User: The target is a helix-turn-helix protein from Gammaproteobacteria, possibly just one domain of it. Where does this 65-residue minibinder sit on it?

Target: MNNRVQFIEADGRRAFAVVPIDLWDQLSALAEELDDAALYRDAKAADDGVRIPGAVAFAIAAGTHPVKAWREYRGLTQDALIERVGISKPFLSQIETGKRRFGAATLRALADALGVTADDLL

Starting binder: LKEFLLELKEVYSMVDEFRNGPLYLKYLKRQFKKVKRKMRRAGVEPDEEMREIIEELDPFFAGVQ

A model of the two together, with the target as the first chain:
């Protein structure tokens, strides 16, 4: 640290520092690396080993409802899924657009029909 | 140029291979933004292959906090 740093005091203590922009960029990059390492460590500690296909993960992150994302991944039409689950097509359509919540029995039936866990659909 | 392509491919593969919990997605979003920042700083324009990866990852990460 051979760059000049100036300080601004408040209440008799250093409160702010004025640093050259190149030094700021270096310090910010290092802080970002440390913060990223902590985030990676936290993410790995939270990893339960469950893997989701990338296609499903991409769809859900883009705003697709999990039921729709998994249905399309399995190659099922809405008609095919409702036949397996025993719900109406308008009901499934409302679920997939997020306009309607569904109860535990429907959740379990959808999970079973799609070959996933209930948590995968929430 | 080739260096940046490999970095983009690494981020893409990590999305495709792993459970994408909120913290891990946040980490990956940061890595994606770093690659784009390095490219901008180096004055590197993405080629077609890099552009395809970026165009897929941009909307993917748009909803990640």
């Amino acid at each position: 640290m051979n760059n000049r740093v100036q300080f601004i005091e408040a209440d008799g203590r250093r409160a702010f520092a004025v640093v050259p922009i190149d030094l700021w960029d270096q310090l910010s990059a290092l802080a970002e690396e440390l913060d990223d390492a902590a985030l990676y460590r936290d993410a790995k500690a939270a990893d339960d080993g469950v893997r989701i296909p990338g296609a499903v993960a991409f769809a859900i992150a883009a705003g697709t409802h999990p039921v729709k994302a998994w249905r399309e991944y399995r190659g099922l039409t809405q008609d095919a899924l409702i036949e397996r689950v025993g719900i109406s097509k308008p009901f499934l359509s409302q679920i997939e657009t997020g306009k309607r919540r569904f109860g535990a029995a429907t959740l379990r039936a959808l999970a079973d029909a799609l070959g996933v866990t209930a948590d995968d659909l929430l | 140029l080739k260096e940046f392509l490999l970095e983009l491919k690494e981020v893409y593969s990590m999305v495709d291979e792993f459970r994408n919990g909120p913290l891990y997605l946040k980490y990956l979003k940061r890595q994606f933004k770093k690659v784009k920042r390095k490219m901008r700083r180096a004055g590197v324009e993405p080629d077609e292959e890099m552009r395809e990866i970026i165009e897929e990852l941009d909307p993917f990460f748009a909803g990640v906090q």

Expert: The site spans a target helix bearing acidic Glu32 and Asp36 beside Leu39 and Tyr40, a short strand around Arg51, and a hydrophobic patch at Ala57, Phe58 and Ala61. Every structure and binding outcome here is computed, not measured.

User: The first trial mutates the binder's glutamate 17 to phenylalanine and phenylalanine 18 to alanine. What happens?

Expert: Predicted binding is weaker than for the start, which stays the running best. Both positions lie in the binder's strand, where Glu17 grazes the target's Arg51 and Phe18 rests against it. Losing that ring may cost support, but the variant cannot be placed reliably.

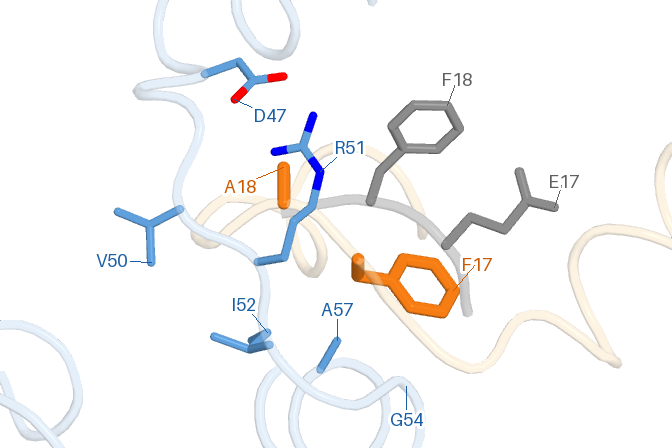
Glutamate 17 to phenylalanine and phenylalanine 18 to alanine near the target's Arg51 and Ile52, with old side chains gray, new ones orange and target residues blue. Throughout, dashed lines are the polar contacts of just the one model drawn; only those that persist from model to model count as bonds in the text.

User: What about phenylalanine 18 to leucine with tyrosine 24 to lysine?

Expert: This pair also underperforms in silico. The binder gives up rings that touch the target's Arg51 and, from its second helix, the target's Tyr40 and Ala43. No dependable pose emerges to show which matters.

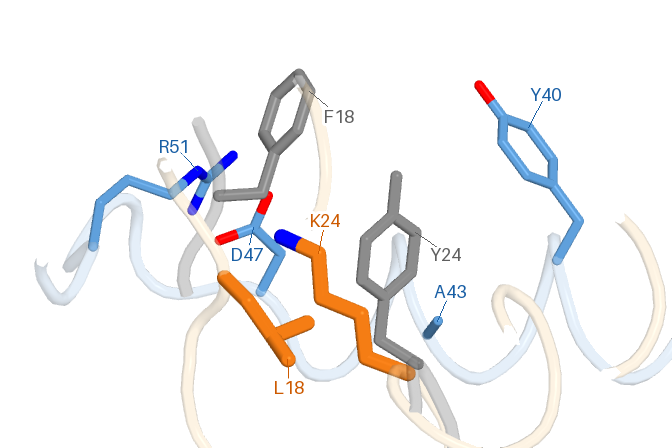
Phenylalanine 18 to leucine and tyrosine 24 to lysine, with the target's Tyr40, Ala43 and Arg51.

User: Next come arginine 30 to lysine, lysine 34 to phenylalanine and glutamate 56 to arginine.

Expert: The result is a predicted loss. The binder's Arg30 and Lys34 normally form salt bridges with the target's Asp36, while its Glu56 touches the target's Phe58. Phenylalanine cannot pair with an acid, a plausible cost, though the new arrangement is uncertain.

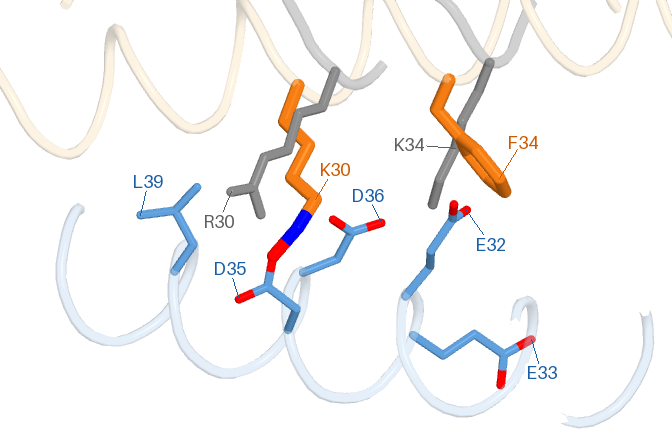
Arginine 30 to lysine and lysine 34 to phenylalanine near the target's Glu32, Asp36 and Leu39.

User: And tyrosine 12 to valine with glutamate 17 to phenylalanine?

Expert: Predicted binding is about the same, so neither is kept. The pose shifts: the binder's Phe17 makes a backbone hydrogen bond with the target's Ile52 and lies against its Gly54 and Ala57, while the binder's Arg19 pairs with the target's Asp119. However, binder positions 12 and 15 leave the target's Phe58, perhaps cancelling the gains.

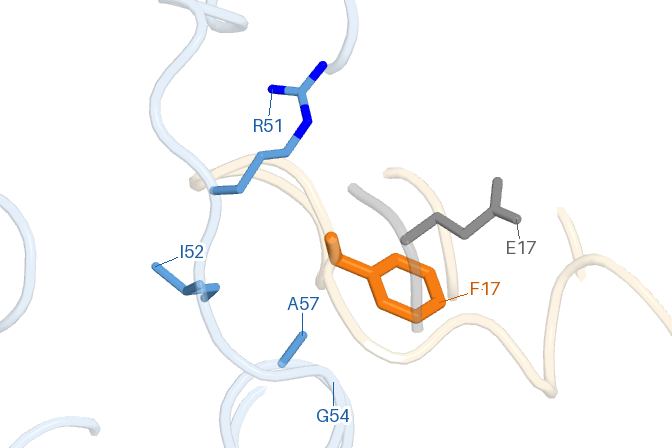
Glutamate 17 to phenylalanine beside the target's Ile52, Gly54 and Ala57.

User: How do glutamate 17 to leucine and phenylalanine 60 to tyrosine fare?

Expert: They leave the prediction essentially level. In the binder's third helix, Tyr60 covers the target's Ala57, Phe58 and Ala61 as phenylalanine does. The binder adds a backbone hydrogen bond from Leu17 to the target's Arg51 and a salt bridge from Arg19 to the target's Asp120, without evident benefit.

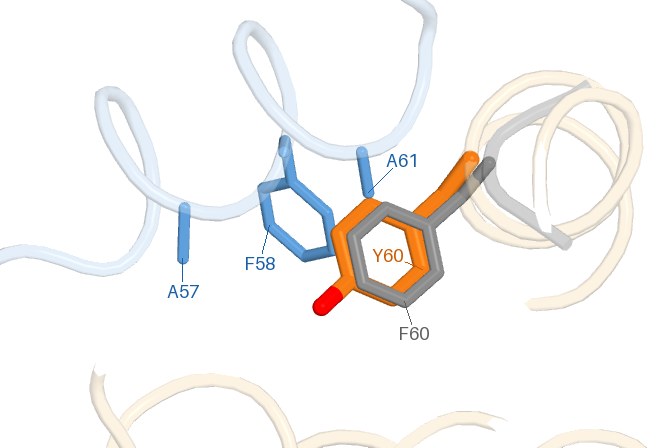
Phenylalanine 60 to tyrosine against the target's Ala57, Phe58 and Ala61.

User: Suppose glutamate 17 goes to isoleucine, tyrosine 24 to serine and arginine 30 to glutamate.

Expert: That design is predicted to bind worse, and its placement is unclear. Binder position 30 turns negative where it faced the target's Asp36, so repulsion is a reasonable suspect. Serine also removes the ring that meets the target's Tyr40.

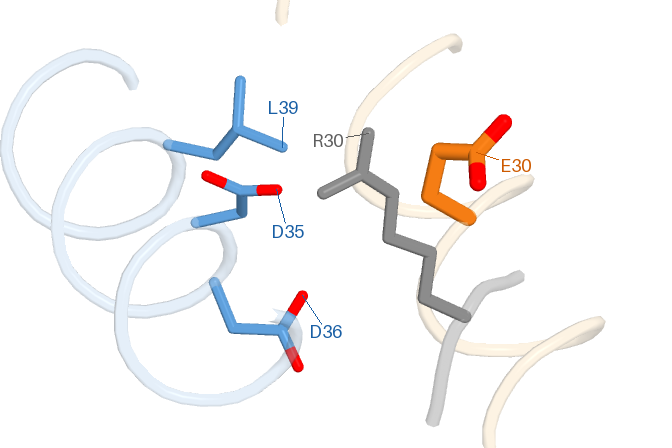
Arginine 30 to glutamate near the target's Asp35, Asp36 and Leu39.

User: What of tyrosine 12 to isoleucine, valine 15 to tyrosine and arginine 30 to glycine?

Expert: The modelled interface deteriorates, with no trustworthy pose. The first two mutations reshape binder side chains touching the target's Phe58. Glycine removes a salt bridge to the target's Asp36 and could also loosen the binder's helix.

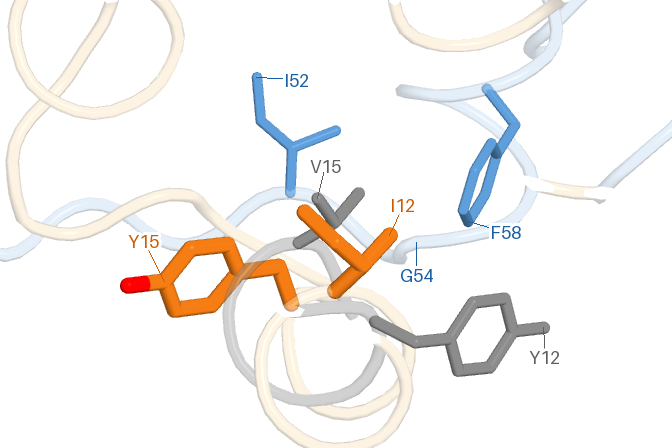
Valine 15 to tyrosine and tyrosine 12 to isoleucine, laid onto the earlier pose near the target's Gly54 and Phe58.

User: Now tyrosine 12 to leucine and glutamate 56 to methionine?

Expert: There is no appreciable predicted change. Leu12, in the binder's first helix, still meets the target's Phe58, whereas the binder's Met56 only brushes it. That contact apparently does not require an aromatic side chain at 12.

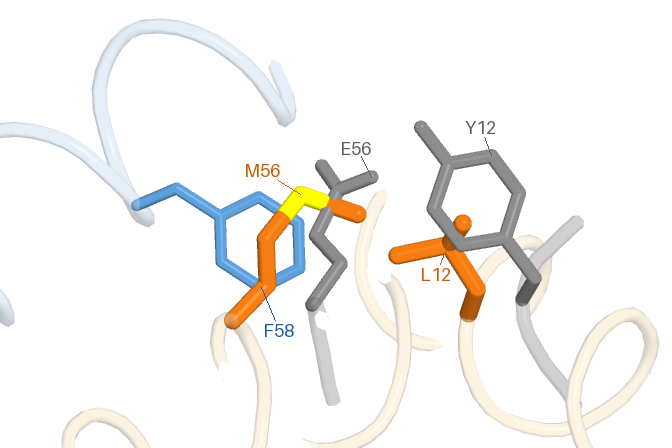
Tyrosine 12 to leucine and glutamate 56 to methionine around the target's Phe58.

User: Then arginine 19 to glutamine, lysine 26 to phenylalanine and arginine 30 to glutamate?

Expert: Predicted binding weakens. In the running best, the binder's Arg19 skims the target's strand and its Lys26 leans on the target's Leu39. The variant's contacts are unresolved, but stripping positive charge and adding an acid probably suits this acidic surface poorly.

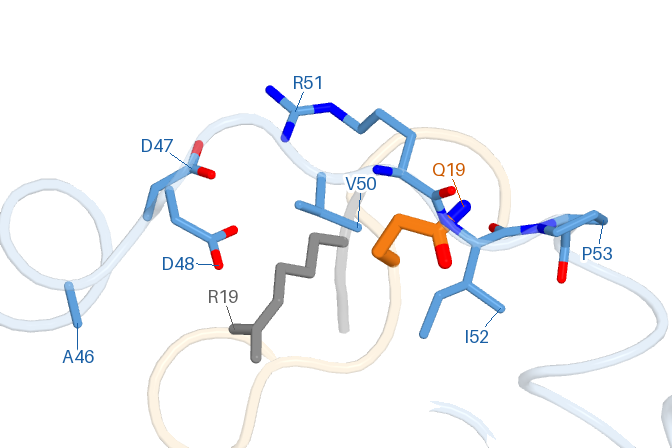
Arginine 19 to glutamine, laid onto the earlier pose near the target's Asp48, Arg51 and Ile52.

User: What do tyrosine 12 to arginine and phenylalanine 60 to alanine do?

Expert: The design holds roughly even in silico. The binder's Arg12 finds no lasting partner, and its Ala60 retains only the target's Phe58. Meanwhile the binder's Leu25 meets the target's Ala57 and Phe58, possibly standing in for the missing ring.

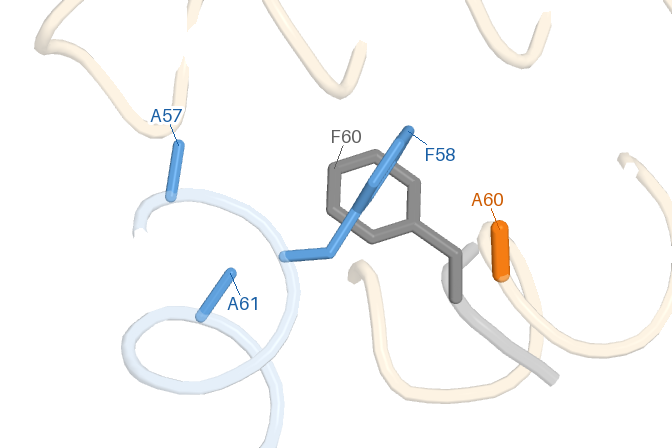
Phenylalanine 60 to alanine by the target's Ala57, Phe58 and Ala61.

User: And arginine 19 to asparagine, tyrosine 24 to glycine and arginine 30 to methionine?

Expert: Together they bring a predicted loss and an undetermined pose. Methionine might still cover the target's Leu39 but cannot form a salt bridge with its Asp36. The binder also sheds a loop charge and the ring facing the target's Tyr40, so the cause is ambiguous.

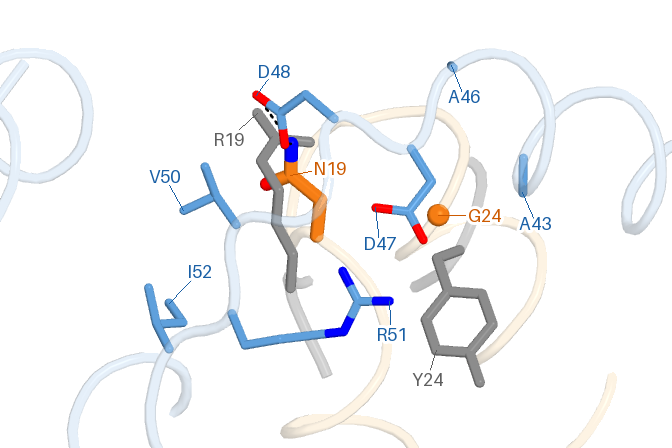
Arginine 19 to asparagine and tyrosine 24 to glycine, with the target's Ala43, Asp48 and Arg51.

User: How about lysine 34 to aspartate, glutamate 56 to leucine and proline 59 to tryptophan?

Expert: This variant is predicted to bind worse and has no convincing placement. The binder's Lys34 sits by the target's Glu32 and Asp36, where aspartate would likely be repelled. The third-helix mutations may contribute, although the binder's Pro59 has no regular target contact to lose.

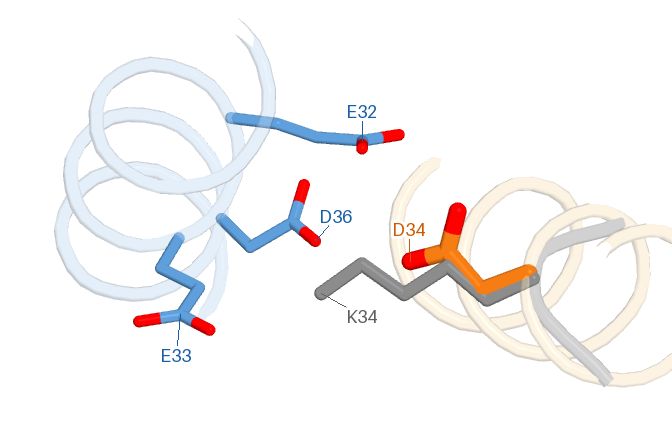
Lysine 34 to aspartate, laid onto the earlier pose near the target's Glu32, Glu33 and Asp36.

User: What follows from lysine 26 to alanine and tyrosine 27 to glycine?

Expert: The design underperforms in silico. Both original binder side chains touch the target's Leu39, and the tyrosine also spans its Asp36 and Tyr40. Trimming them presumably uncovers this surface, though no reliable model confirms it.

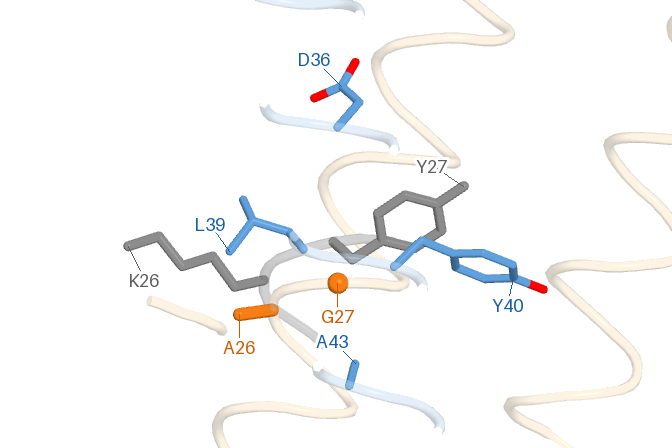
Tyrosine 27 to glycine and lysine 26 to alanine opposite the target's Asp36, Leu39 and Tyr40.

User: Next are glutamate 17 to phenylalanine, proline 22 to glutamate and phenylalanine 60 to lysine.

Expert: Predicted binding is far stronger, making this the running best. The pose shifts, and the binder's Phe17 again pairs its backbone with the target's Ile52 and covers its Gly54 and Ala57. The binder's Glu22 reaches the target's Ala61, which proline does not, while its Lys60 keeps only the target's Phe58. The binder's Tyr12 gains a backbone hydrogen bond with the target's Ala55, as its Val15, Glu56 and Leu57 leave the target's Phe58. Since Phe17 brings no predicted gain in its earlier pairings, the combination seems to matter.

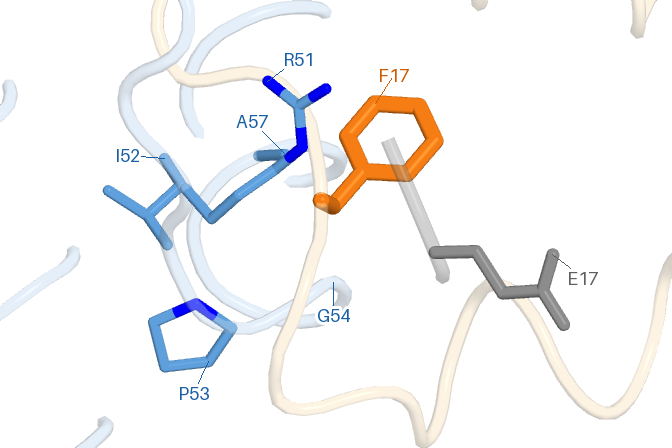
Glutamate 17 to phenylalanine alongside the target's Arg51, Ile52, Gly54 and Ala57.

User: On that design, what about tyrosine 12 to valine and aspartate 16 to glutamate?

Expert: A predicted gain, and both mutations join the running best. The binder's Val12 touches the target's Phe58 but gives up its Ala55, and the binder's Glu16 lies against the target's Arg51 as aspartate does. The backbone hydrogen bond to the target's Gly54 passes from the binder's Met14 to its Val15, and the binder's Glu22 reaches the target's Ile60. A better seating of the strand is one possible explanation.

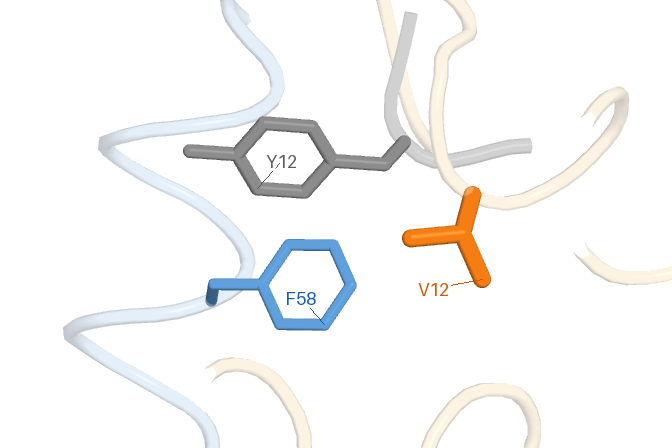
Tyrosine 12 to valine by the target's Phe58, with the old binder laid onto the new pose.

User: Then glutamate 16 to lysine, leucine 23 to isoleucine and arginine 30 to glutamate?

Expert: The modelled interface deteriorates sharply, leaving no credible pose. The charge reversals would set like against like at the target's Arg51 and Asp36. Isoleucine, branched nearer the backbone, may also fit less well over the target's Leu39, Asp42 and Ala43.

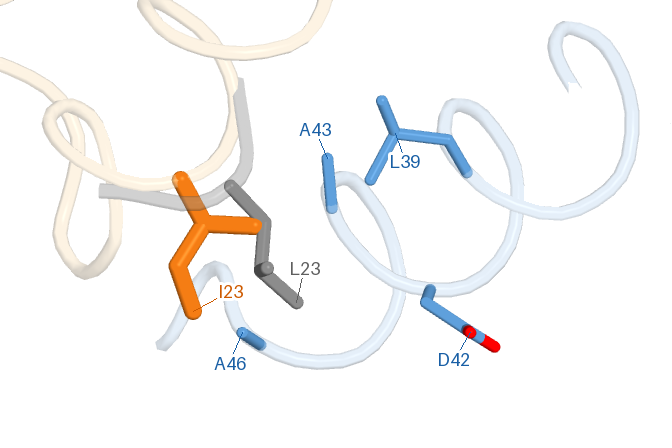
Leucine 23 to isoleucine, laid onto the earlier pose near the target's Leu39, Asp42 and Ala43.

User: And phenylalanine 18 to methionine, tyrosine 27 to aspartate and lysine 34 to tyrosine?

Expert: Predicted binding is much weaker, and the geometry is uncertain. The binder's Phe18 now touches the target's Lys44, Asp47 and Arg51, but the helix mutations are likelier culprits: they replace a broad ring with an acid beside the target's Asp36 and remove a salt bridge to it.

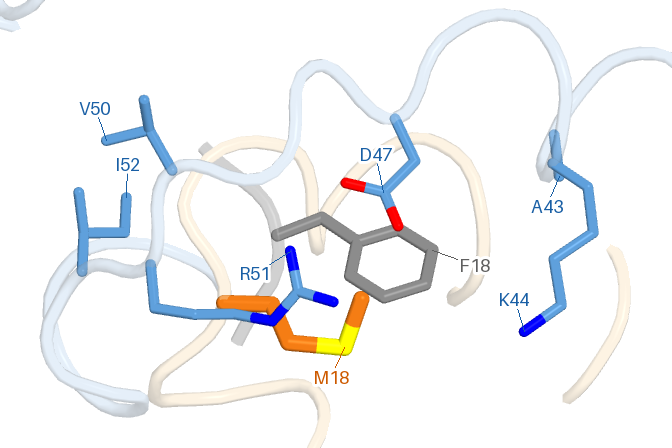
Phenylalanine 18 to methionine, laid onto the earlier pose near the target's Lys44, Asp47 and Arg51.

User: What happens with valine 15 to glycine and phenylalanine 18 to alanine?

Expert: This pair outperforms the running best in silico and replaces it. The binder's Gly15 preserves the backbone hydrogen bond with the target's Gly54, its Ala18 only skims the target, and its Arg19 gains a salt bridge with the target's Asp119. Smaller side chains may let the strand and loop settle. Ala18 also appears in the first trial's predicted loss, so its effect probably depends on its surroundings.

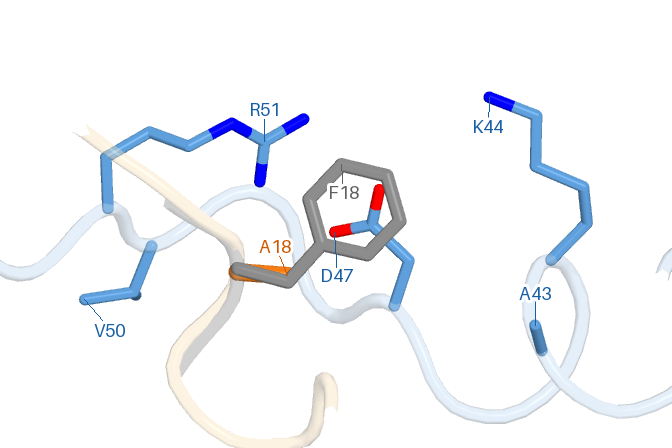
Phenylalanine 18 to alanine near the target's Lys44, Asp47 and Arg51.

User: How do glycine 21 to proline, tyrosine 24 to glutamate and valine 35 to isoleucine compare?

Expert: Predicted binding stays about level, so they are not carried forward. The binder's Pro21 gains contact with the target's Ala57 and Ile60, but its Arg19 loses the salt bridge to the target's Asp119, a possible trade-off. Binder position 24 is marginal before and after, and position 35 stays clear of the target.

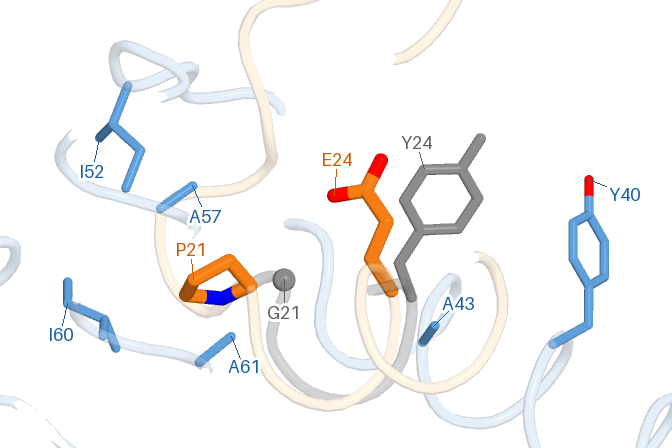
Glycine 21 to proline and tyrosine 24 to glutamate, with the target's Ala43, Ala57 and Ile60.

User: Which design is best overall?

Expert: The one from trial 18, with a confidently modelled interface and far stronger predicted binding than the start. It carries Val12, Gly15, Glu16, Phe17, Ala18, Glu22 and Lys60.

Final binder: LKEFLLELKEVVSMGEFARNGELYLKYLKRQFKKVKRKMRRAGVEPDEEMREIIEELDPKFAGVQ

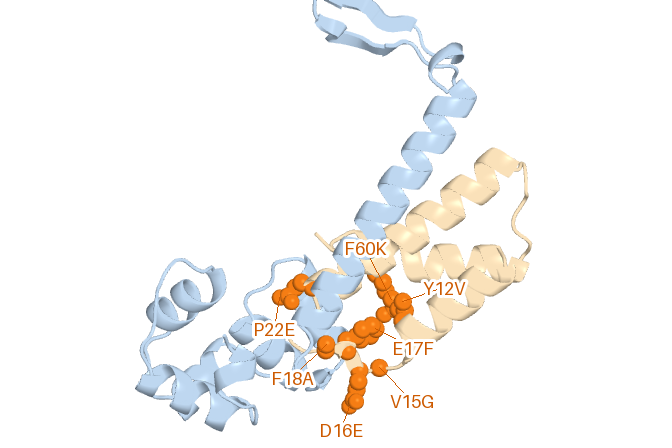
The whole final complex, with the target pale blue, the binder pale orange and side chains that differ from the start as orange spheres.

User: So what does this target want from a binder?

Expert: Along the target's acidic helix, the predictions favor positive side chains at binder positions 30, 34 and 37, facing its Asp36 and Glu32, with Leu23 and Tyr27 covering its Leu39.

At the target's strand, they favor backbone pairing from binder positions 15, 17 and 19, with a ring at 17 and, in that setting, small residues at 15 and 18. The binder's Arg19 supplies positive charge to the target's Asp48, Asp119 and Asp120. The target's Phe58 is surrounded by hydrophobic binder residues, Val12, Phe17, Leu25, Phe61 and Val64, and needs no ring at binder position 60.

The predictions argue against acids at binder positions 27, 30 and 34, or stripping away the ring at 27. Every variant altering those positions is predicted to bind worse, though each carries other mutations, so no single one is shown to be responsible.